Q: The target is a ZrgA family zinc uptake protein from Gemmatimonas sp., possibly a single domain of it.

Target sequence: MRTLRRAFAAMVMSFAARAEAQHTHGEAQLDIGIDGTSGAMELRIPGDDLYGFEHQPRTAVERAKRDSVVAKLRSQVSSLVRFDAAFGCAVTPGPVRFSAGKHVEVSARYTFSCRRAPIGRDIRFGVTSVFPSVHILRVQLVTDTAQLNTTITDDKGVIRP

Starting nanobody, numbered sequentially like the target: QVQLVESGGGLVQAGGSLRLSCAASGSEFWFYTMGWYRQAPGKQRELVAAIEKWYRKKYADSVKGRFTLSRDNAKNTVYLQMNSLKPEDTAVYYCNVREDRDYWGQGTQVTVSS

Predicted starting complex, target first:
Amino acid sequence: MRTLRRAFAAMVMSFAARAEAQHTHGEAQLDIGIDGTSGAMELRIPGDDLYGFEHQPRTAVERAKRDSVVAKLRSQVSSLVRFDAAFGCAVTPGPVRFSAGKHVEVSARYTFSCRRAPIGRDIRFGVTSVFPSVHILRVQLVTDTAQLNTTITDDKGVIRP
Amino acid sequence: QVQLVESGGGLVQAGGSLRLSCAASGSEFWFYTMGWYRQAPGKQRELVAAIEKWYRKKYADSVKGRFTLSRDNAKNTVYLQMNSLKPEDTAVYYCNVREDRDYWGQGTQVTVSS
């Protein structure tokens, strides 16, 4: 009984710890999954880097700043992550979520579908261009055959699945 | 709200195989942390296998090498392929989705006879 409870607690803490462990200011994380011609992405950015505070919004001004960031995350995805045009990809924005607790992290989720699997050509980024306080983007890309990691500084660089 | 429908349980002889399926509702399937837990009579529910979104898989030591978790994003379904089944694998198997809260299926019985 105690052993199983510790195992459950460890799993929960491990999941929560991963969600909170990676908040160096000016850094965002992007996870990309590709499965054939379809895929998903999740962009995670500390709230301070997006709207200048880490706490939950308390005032109308703070809520308006957050809402503006949500609108950018949803409307400017083609500027944030750029697939090669040859693949014919369309990106659909999903929900933007906010972590619980004192240090809000913003998570934007996206799905995409392409005419051709987006493999073998560069994927480019514009996260710093859209959010100037974000200088470093840590990218993890997973396909059925590979896992790739790269760090993009000031939108300079690519990942090629 | 996530609804989960498990299937694929049943009675099988030791050494046999079964494939469990869990279909999940919801538009965010790609992002679910999903897994299988099992509970034998008189025992605590224990993790069998889990996948975090599309990339990190974990398995209980007792099933490693015999069970394989996979996902089909087009069908919003995860599968647990159970090979080399043993009588000690007998349990009710529950599908789980962990998002802002835990969601559970109703469970499917797996019985492995000697």
């Amino acid at each position: 009984m105690r052993t199983l409870r510790r195992a459950f607690a460890a799993m929960v803490m491990s999941f929560a710890a991963r969600a909170e462990a990676q908040h160096t200011h000016g850094e965002a994380q992007l996870d990309i999954g590709i499965d054939g011609t379809s895929g998903a992405m999740e962009l995670r950015i500390p709230g301070d880097d997006l709207y200048g505070f880490e706490h939950q919004p308390r005032t109308a001004v703070e809520r308006a700043k957050r809402d503006s960031v949500v609108a950018k995350l949803r409307s400017q995805v083609s500027s944030l992550v750029r697939f090669d045009a040859a693949f014919g990809c369309a990106v659909t924005p999903g929900p933007v979520r906010f972590s619980a607790g004192k240090h809000v992290e913003v998570s934007a989720r996206y799905t995409f579908s392409c005419r051709r699997a987006p493999i073998g050509r560069d994927i480019r980024f514009g996260v710093t261009s859209v959010f100037p306080s974000v200088h470093i983007l840590r990218v993890q890309l997973v396909t059925d055959t590979a896992q790739l990691n790269t760090t993009i500084t000031d939108d300079k660089g690519v990942i090629r699945p | 709200q996530v609804q989960l429908v498990e299937s694929g349980g049943g009675l099988v002889q030791a050494g046999g195989s079964l494939r469990l399926s869990c279909a999940a509702s919801g538009s965010e399937f790609w992002f679910y942390t999903m897994g299988w837990y099992r509970q034998a009579p008189g025992k605590q529910r224990e993790l069998v296998a889990a996948i975090e979104k599309w990339y990190r898989k974990k398995y209980a030591d007792s099933v490693k090498g015999r069970f394989t978790l996979s996902r089909d994003n087009a069908k919003n379904t995860v599968y647990l392929q159970m090979n080399s089944l043993k009588p000690e694998d007998t349990a009710v198997y529950y599908c789980n989705v962990r998002e802002d809260r835990d969601y559970w299926g109703q469970g499917t019985q797996v019985t492995v006879s000697s």

A: All structures and binding effects here are computed, and none is measured.

Q: What do the nanobody edits E28A and E99F do in the first trial?

A: They are predicted to be very harmful. In the starting design, Glu28 in CDR1 lies against the target's Pro95 and forms salt bridges with its Arg97 and Arg109, while Glu99 in CDR3 also pairs with Arg109. The variant has no reliable pose, plausibly because both negative charges facing this basic patch are gone.

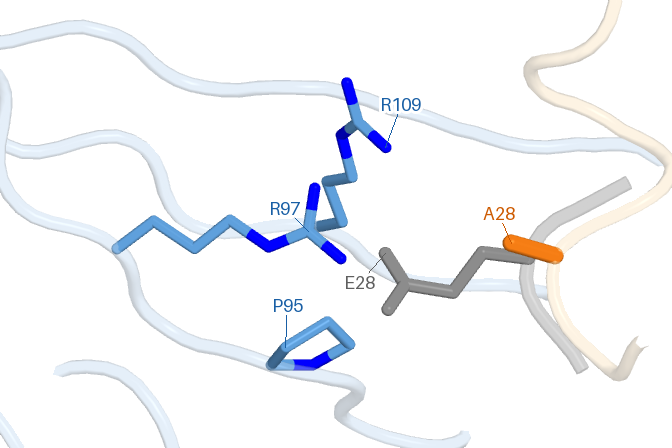
E28A is shown beside Pro95, Arg97 and Arg109, with the old side chain gray, the new one orange and target residues blue. Each close-up shows one of several predicted models, with close polar atoms joined by dashes; the text goes by what most predictions agree on, which may be fewer bonds.

Q: How about E28H, W30K and F31I, all in CDR1?

A: The nanobody is predicted to bind far more weakly, with no dependable placement. Besides giving up Glu28's charge, it loses Trp30, which covers the target's Asp35 and Ser38 to Ala40, and Phe31, which rests on Ala40 to Glu42 and Arg109. Removing the rings may cost packing, but the edits cannot be separated.

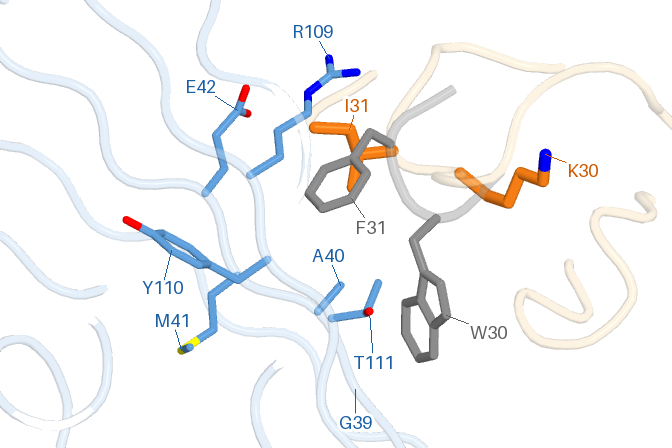
F31I and W30K are overlaid on the earlier pose near target Gly39 to Glu42 and Arg109 to Thr111.

Q: And W30Y with D100E?

A: This pair is predicted to be harmful, and the pose shifts. Tyr30 keeps tryptophan's contact with the target's Gly39 and Ala40, but not with Asp35 or Ser38. In CDR3, Asp100 has no steady partner, whereas the longer Glu100 reaches a salt bridge with target Arg97. With gains and losses mixed, the contacts leave the cause open.

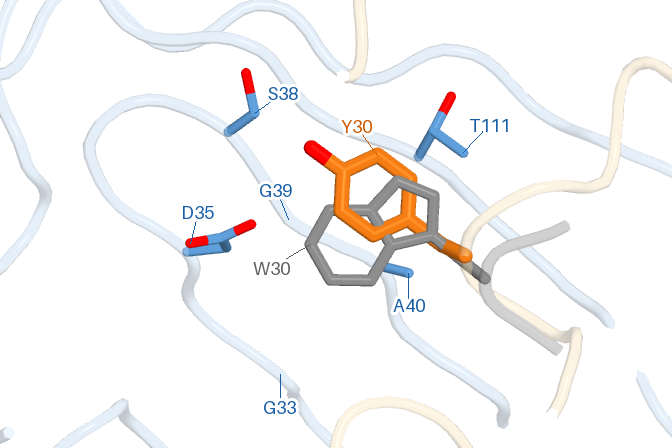
W30Y appears with target Gly33, Asp35, Ser38 to Ala40 and Thr111.

Q: What happens with F31Q and W54Y?

A: They are predicted to destabilize the complex severely, leaving its arrangement uncertain. Trp54 in CDR2 spreads over the target's Asp31 to Gly33, Ala40 and Val142, and hydrogen-bonds to the backbone of Ile32. Tyrosine offers a smaller ring for that strand surface, and polar glutamine probably replaces Phe31's packing poorly.

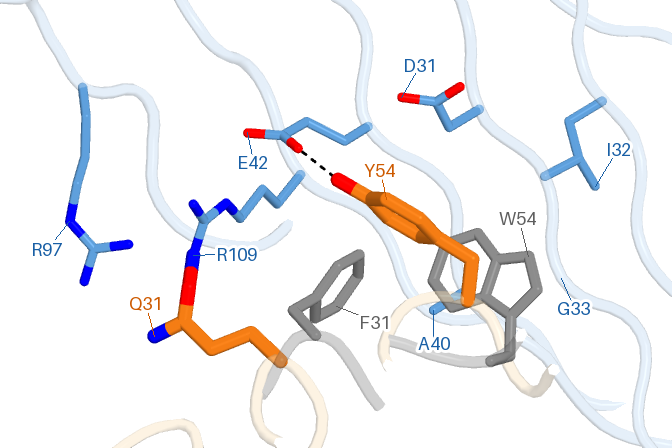
W54Y and F31Q are drawn with target Asp31 to Gly33, Ala40, Glu42 and Arg109.

Q: What about E52P, Y55A and R56M in CDR2?

A: This variant is predicted to bind more tightly and becomes the incumbent. Arg56 has no steady contact, but Met56 lies along the target's Thr145, Ala146 and Gln147. Position 55 trades tyrosine's contact with target Val142 for alanine's with Phe15. Position 52 has no consistent partner before or after.

As the pose shifts, the binder's Lys57 gains a salt bridge to Asp144, Trp54 a backbone hydrogen bond with Gln140, and Trp30 a contact with Thr111. Glu99's bridge to Arg109 and Phe31's contact with Glu42 disappear. Methionine's flexible, nonpolar chain may suit its new patch, though no edit can be credited alone.

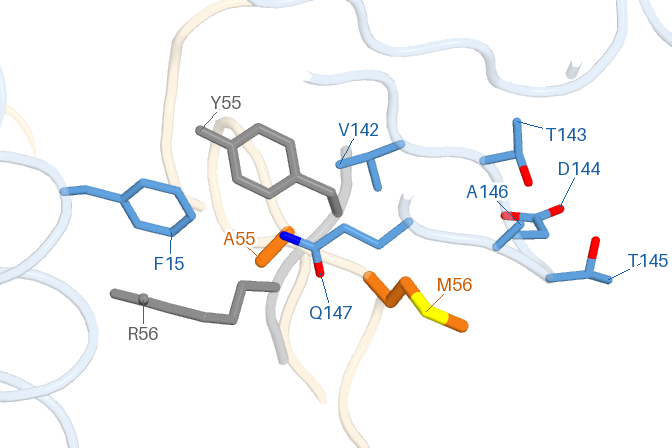
R56M and Y55A are shown with target Phe15 and Val142 to Gln147.

Q: On that incumbent, how do K57N and R98H fare?

A: They are predicted to destabilize the complex. Neutral, shorter Asn57 loses lysine's salt bridge to the target's Asp144. In CDR3, His98 removes Arg98's positive charge from near target Arg5 and makes no steady contact. That should ease repulsion, so the lost bridge is the likelier cause.

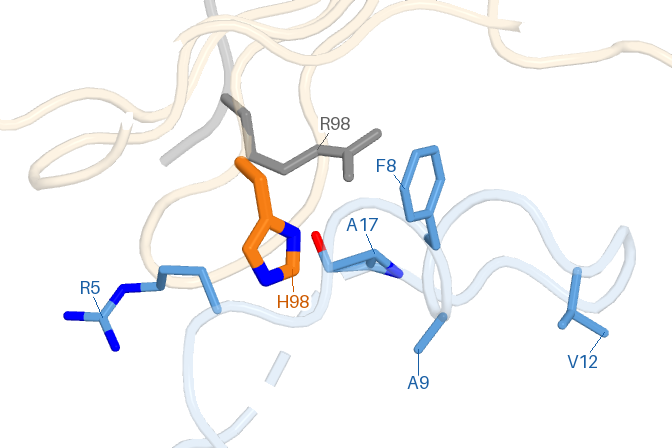
R98H is pictured with target Arg5, Phe8, Ala9 and Val12.

Q: What comes of E28Y, F31V and P52G?

A: Much weaker binding is predicted, and no pose is trustworthy. Tyrosine cannot reproduce Glu28's salt bridges to the target arginines, and valine has less reach than Phe31 toward target Ala40, Met41 and Arg109. Pro52 has no steady contact to lose, although glycine could loosen CDR2.

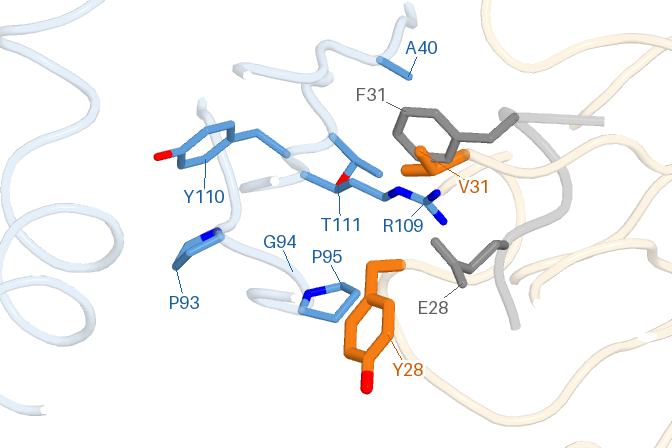
F31V and E28Y appear near target Ala40, Pro95 and Arg109 to Thr111.

Q: And F31L with D102A?

A: The pair is predicted to be strongly harmful. Leu31 still touches the target's Arg109 but leaves Ala40 and Met41, suggesting that a branched chain cannot match the flat ring. Ala102 in CDR3 loses aspartate's faint contact with target Arg5. The pose shifts, with the binder's Trp30 leaving Asp35 and its framework Arg71 gaining a backbone hydrogen bond there.

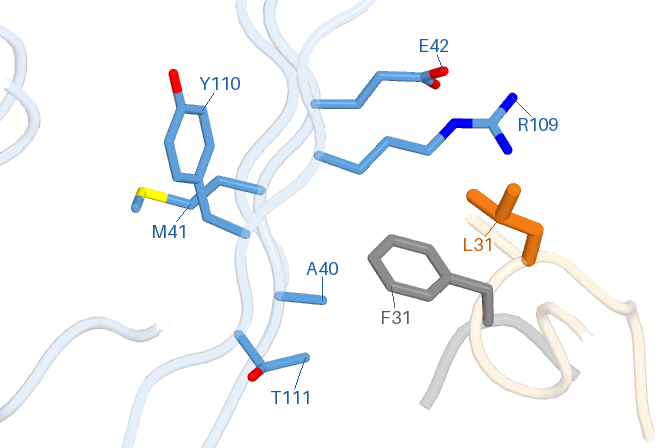
F31L is drawn with target Ala40 to Glu42 and Arg109 to Thr111.

Q: What do P52Y and W54N do?

A: They are predicted to destabilize the complex greatly, and no convincing pose emerges. In the incumbent, Trp54 covers the target's Asp31 to Gly33 and Ala40 to Glu42, a surface that small, polar asparagine is unlikely to span. Tyr52 also adds bulk where proline has no regular partner.

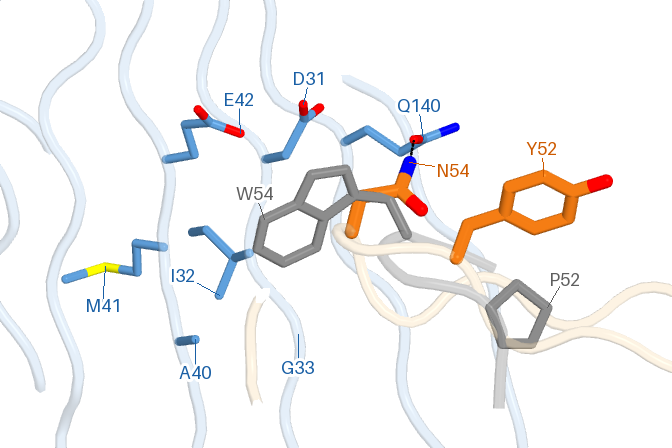
W54N and P52Y are shown with target Asp31 to Gly33, Ala40 to Glu42 and Gln140.

Q: How does F31V fare alongside K57I?

A: This nanobody is predicted to bind much more weakly, without a credible placement. Valine again removes Phe31's ring from the target's Ala40, Met41 and Arg109, while isoleucine cannot form Lys57's salt bridge with target Asp144. Both losses could contribute.

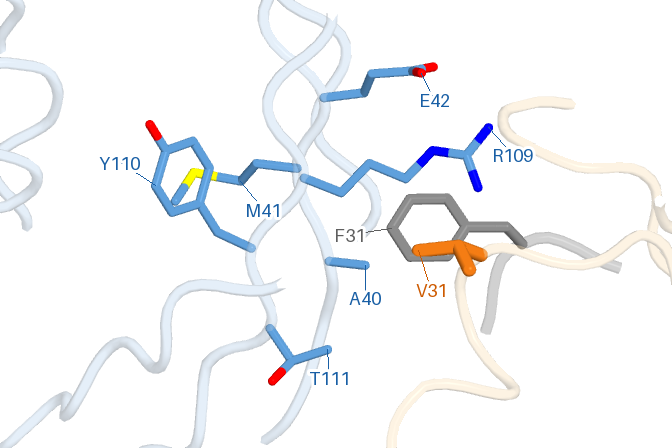
F31V sits among target Ala40 to Glu42 and Arg109 to Thr111.

Q: What about W30A and R98S?

A: These edits are predicted to be helpful, and both carry forward into the new incumbent. Trp30 contacts the target's Gly33, Asp35, Ser38 to Ala40 and Thr111, whereas Ala30 only grazes Ala40 and Thr111. That broad coverage is evidently dispensable here. Ser98 brushes target Met13 and removes the positive charge near Arg5. Reduced repulsion may help, but His98 offers similar relief in a variant that fares worse, and neither edit is tested alone.

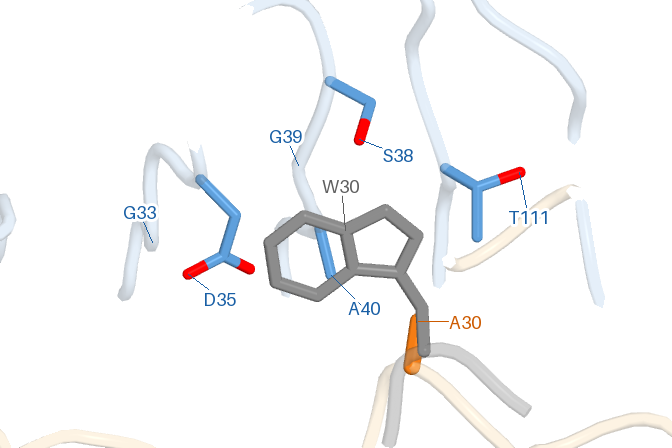
W30A is shown with target Gly33, Asp35, Ser38 to Ala40 and Thr111.

Q: From there, what follows from A30I, N96G and D102G?

A: They are predicted to be very harmful. Ile30 presses on the target's Gly39 and Ala40, where alanine makes only light contact. In CDR3, Gly96 grazes target Met13, unlike the unengaged Asn96, and Gly102 extends aspartate's slight contact with Ala9 to Ala10 and Met11. The pose shifts, and Pro52 loses the contact it has with target Phe15 in this incumbent. The glycines may make CDR3 too flexible.

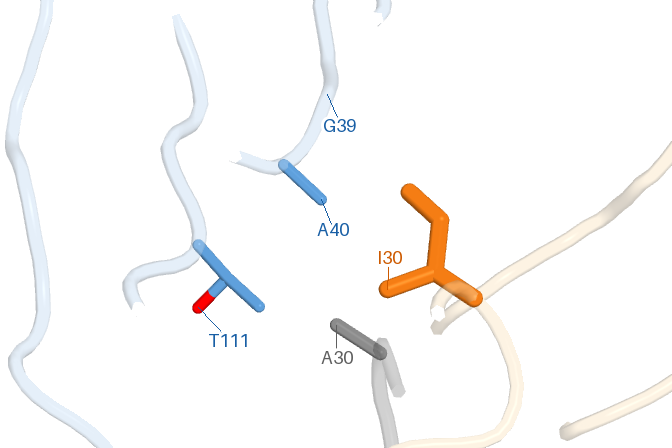
A30I appears beside target Gly39, Ala40 and Thr111.

Q: And E28R, F31Q and A55Q?

A: The trio is predicted to destabilize the complex sharply, leaving no reliable pose. Arg28 reverses the charge facing the target's Arg97 and Arg109, probably turning attraction into repulsion. Polar glutamines also replace Phe31, now against target Ala40, Arg109 and Thr111, and Ala55, which rests on Phe15.

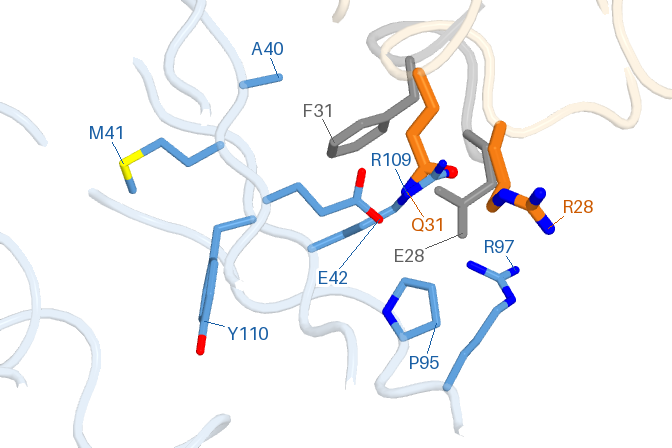
F31Q and E28R are overlaid on the earlier pose near target Ala40, Pro95, Arg97 and Arg109.

Q: What is the outcome for F31L, P52A and N96D?

A: Far weaker binding is predicted, with the placement unresolved. Leucine again replaces Phe31's ring, and alanine removes the proline that lies against the target's Phe15 and may stiffen CDR2. Asp96 adds charge where asparagine has no steady contact, so its part is unclear.

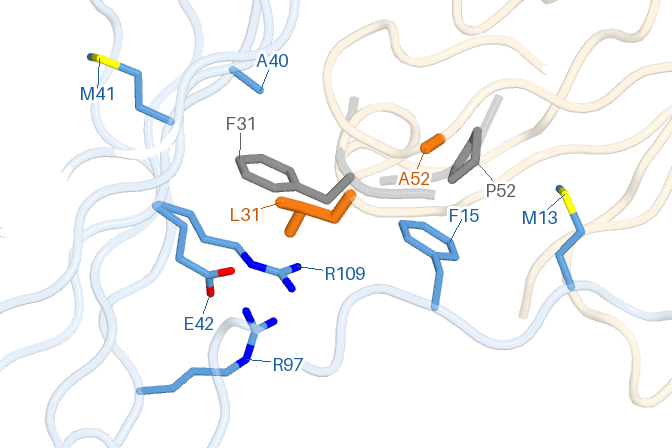
F31L and P52A are laid onto the earlier pose with target Phe15, Ala40 to Glu42 and Arg109.

Q: How about T33N and K53G?

A: They are predicted to be harmful. Asn33 in CDR1 just reaches the target's Met13, while threonine has no steady partner. Gly53 removes a lysine close to target Arg109, which should relieve repulsion. However, the pose shifts and Pro52 leaves Phe15, perhaps because glycine changes the shape of CDR2.

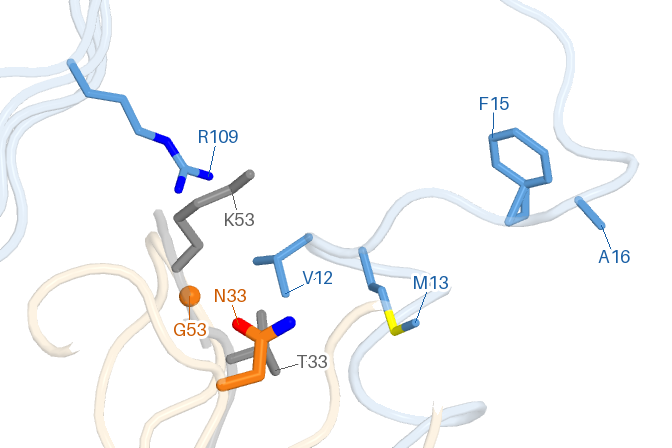
K53G and T33N are drawn with target Val12, Met13, Phe15 and Arg109.

Q: What do F31W, W54F and D102K give?

A: They are predicted to be highly harmful. Trp31 keeps phenylalanine's target contacts and adds Tyr110. Phe54 touches the same residues as tryptophan and makes a backbone hydrogen bond with target Gln140. Lys102 loses aspartate's slight touch on Ala9. The pose shifts and Pro52 parts from Phe15, but these contacts hardly explain so large a decline.

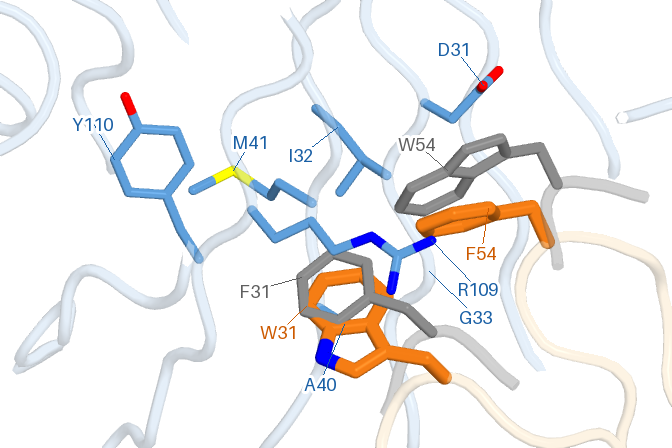
W54F and F31W appear with target Asp31 to Gly33, Ala40, Met41, Arg109 and Tyr110.

Q: And T33M, S98M and D102N?

A: This variant is predicted to bind more weakly. None of the new side chains finds a steady partner, so Ser98's light contact with the target's Met13 and Asp102's with Ala9 vanish. Pro52 again leaves Phe15 as the pose shifts, possibly because the bulkier methionines alter how the loops sit.

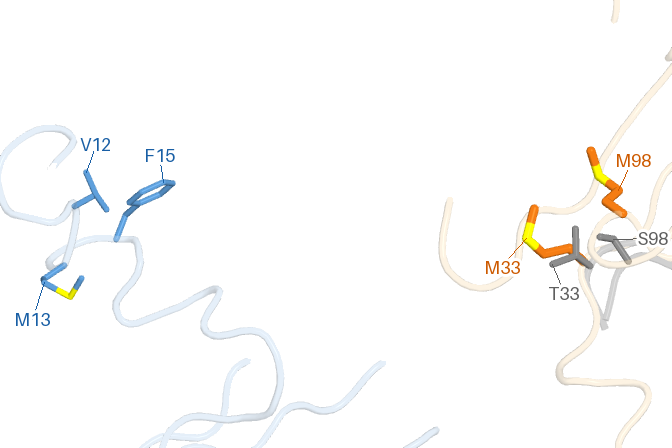
T33M and S98M are shown near target Val12, Met13 and Phe15.

Q: Which design is best overall?

A: The incumbent carrying W30A, E52P, Y55A, R56M and R98S. It is predicted to bind far more tightly than the start, and its modelled interface is confident.

Its sequence is: QVQLVESGGGLVQAGGSLRLSCAASGSEFAFYTMGWYRQAPGKQRELVAAIPKWAMKKYADSVKGRFTLSRDNAKNTVYLQMNSLKPEDTAVYYCNVSEDRDYWGQGTQVTVSS

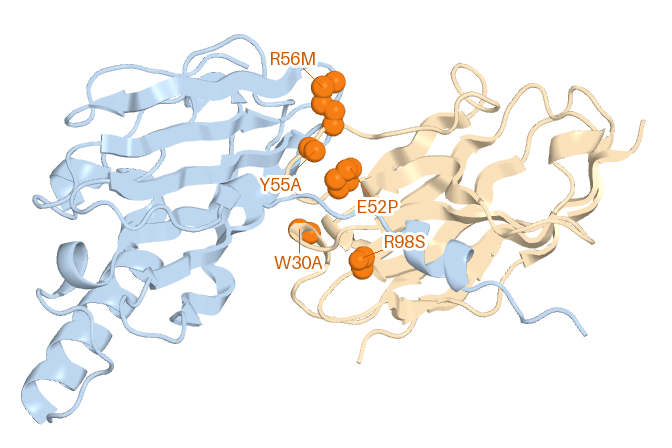
The final complex has the target pale blue, the binder pale orange and the changed side chains as orange spheres.

Q: What does this target want from a binder?

A: The predictions favor aromatic packing on its strands, flanked by complementary charges. The binder's Phe31 rests on Ala40, Arg109 and Thr111, and its Trp54 covers Asp31 to Gly33 and Ala40 to Glu42. Acidic Glu28 meets the target's Arg97 and Arg109, and basic Lys57 meets Asp144. Compact Pro52 and Ala55 lie against target Phe15, and flexible Met56 follows Thr145 to Gln147. Small residues serve at binder positions 30 and 98.

The predictions disfavor removing either flanking charge, replacing Phe31 or Trp54 even with other aromatics, and putting glycine into the loops. They also count against shifts that part Pro52 from Phe15. Since every trial combines edits, these preferences are inferred from recurring patterns and not established for single positions.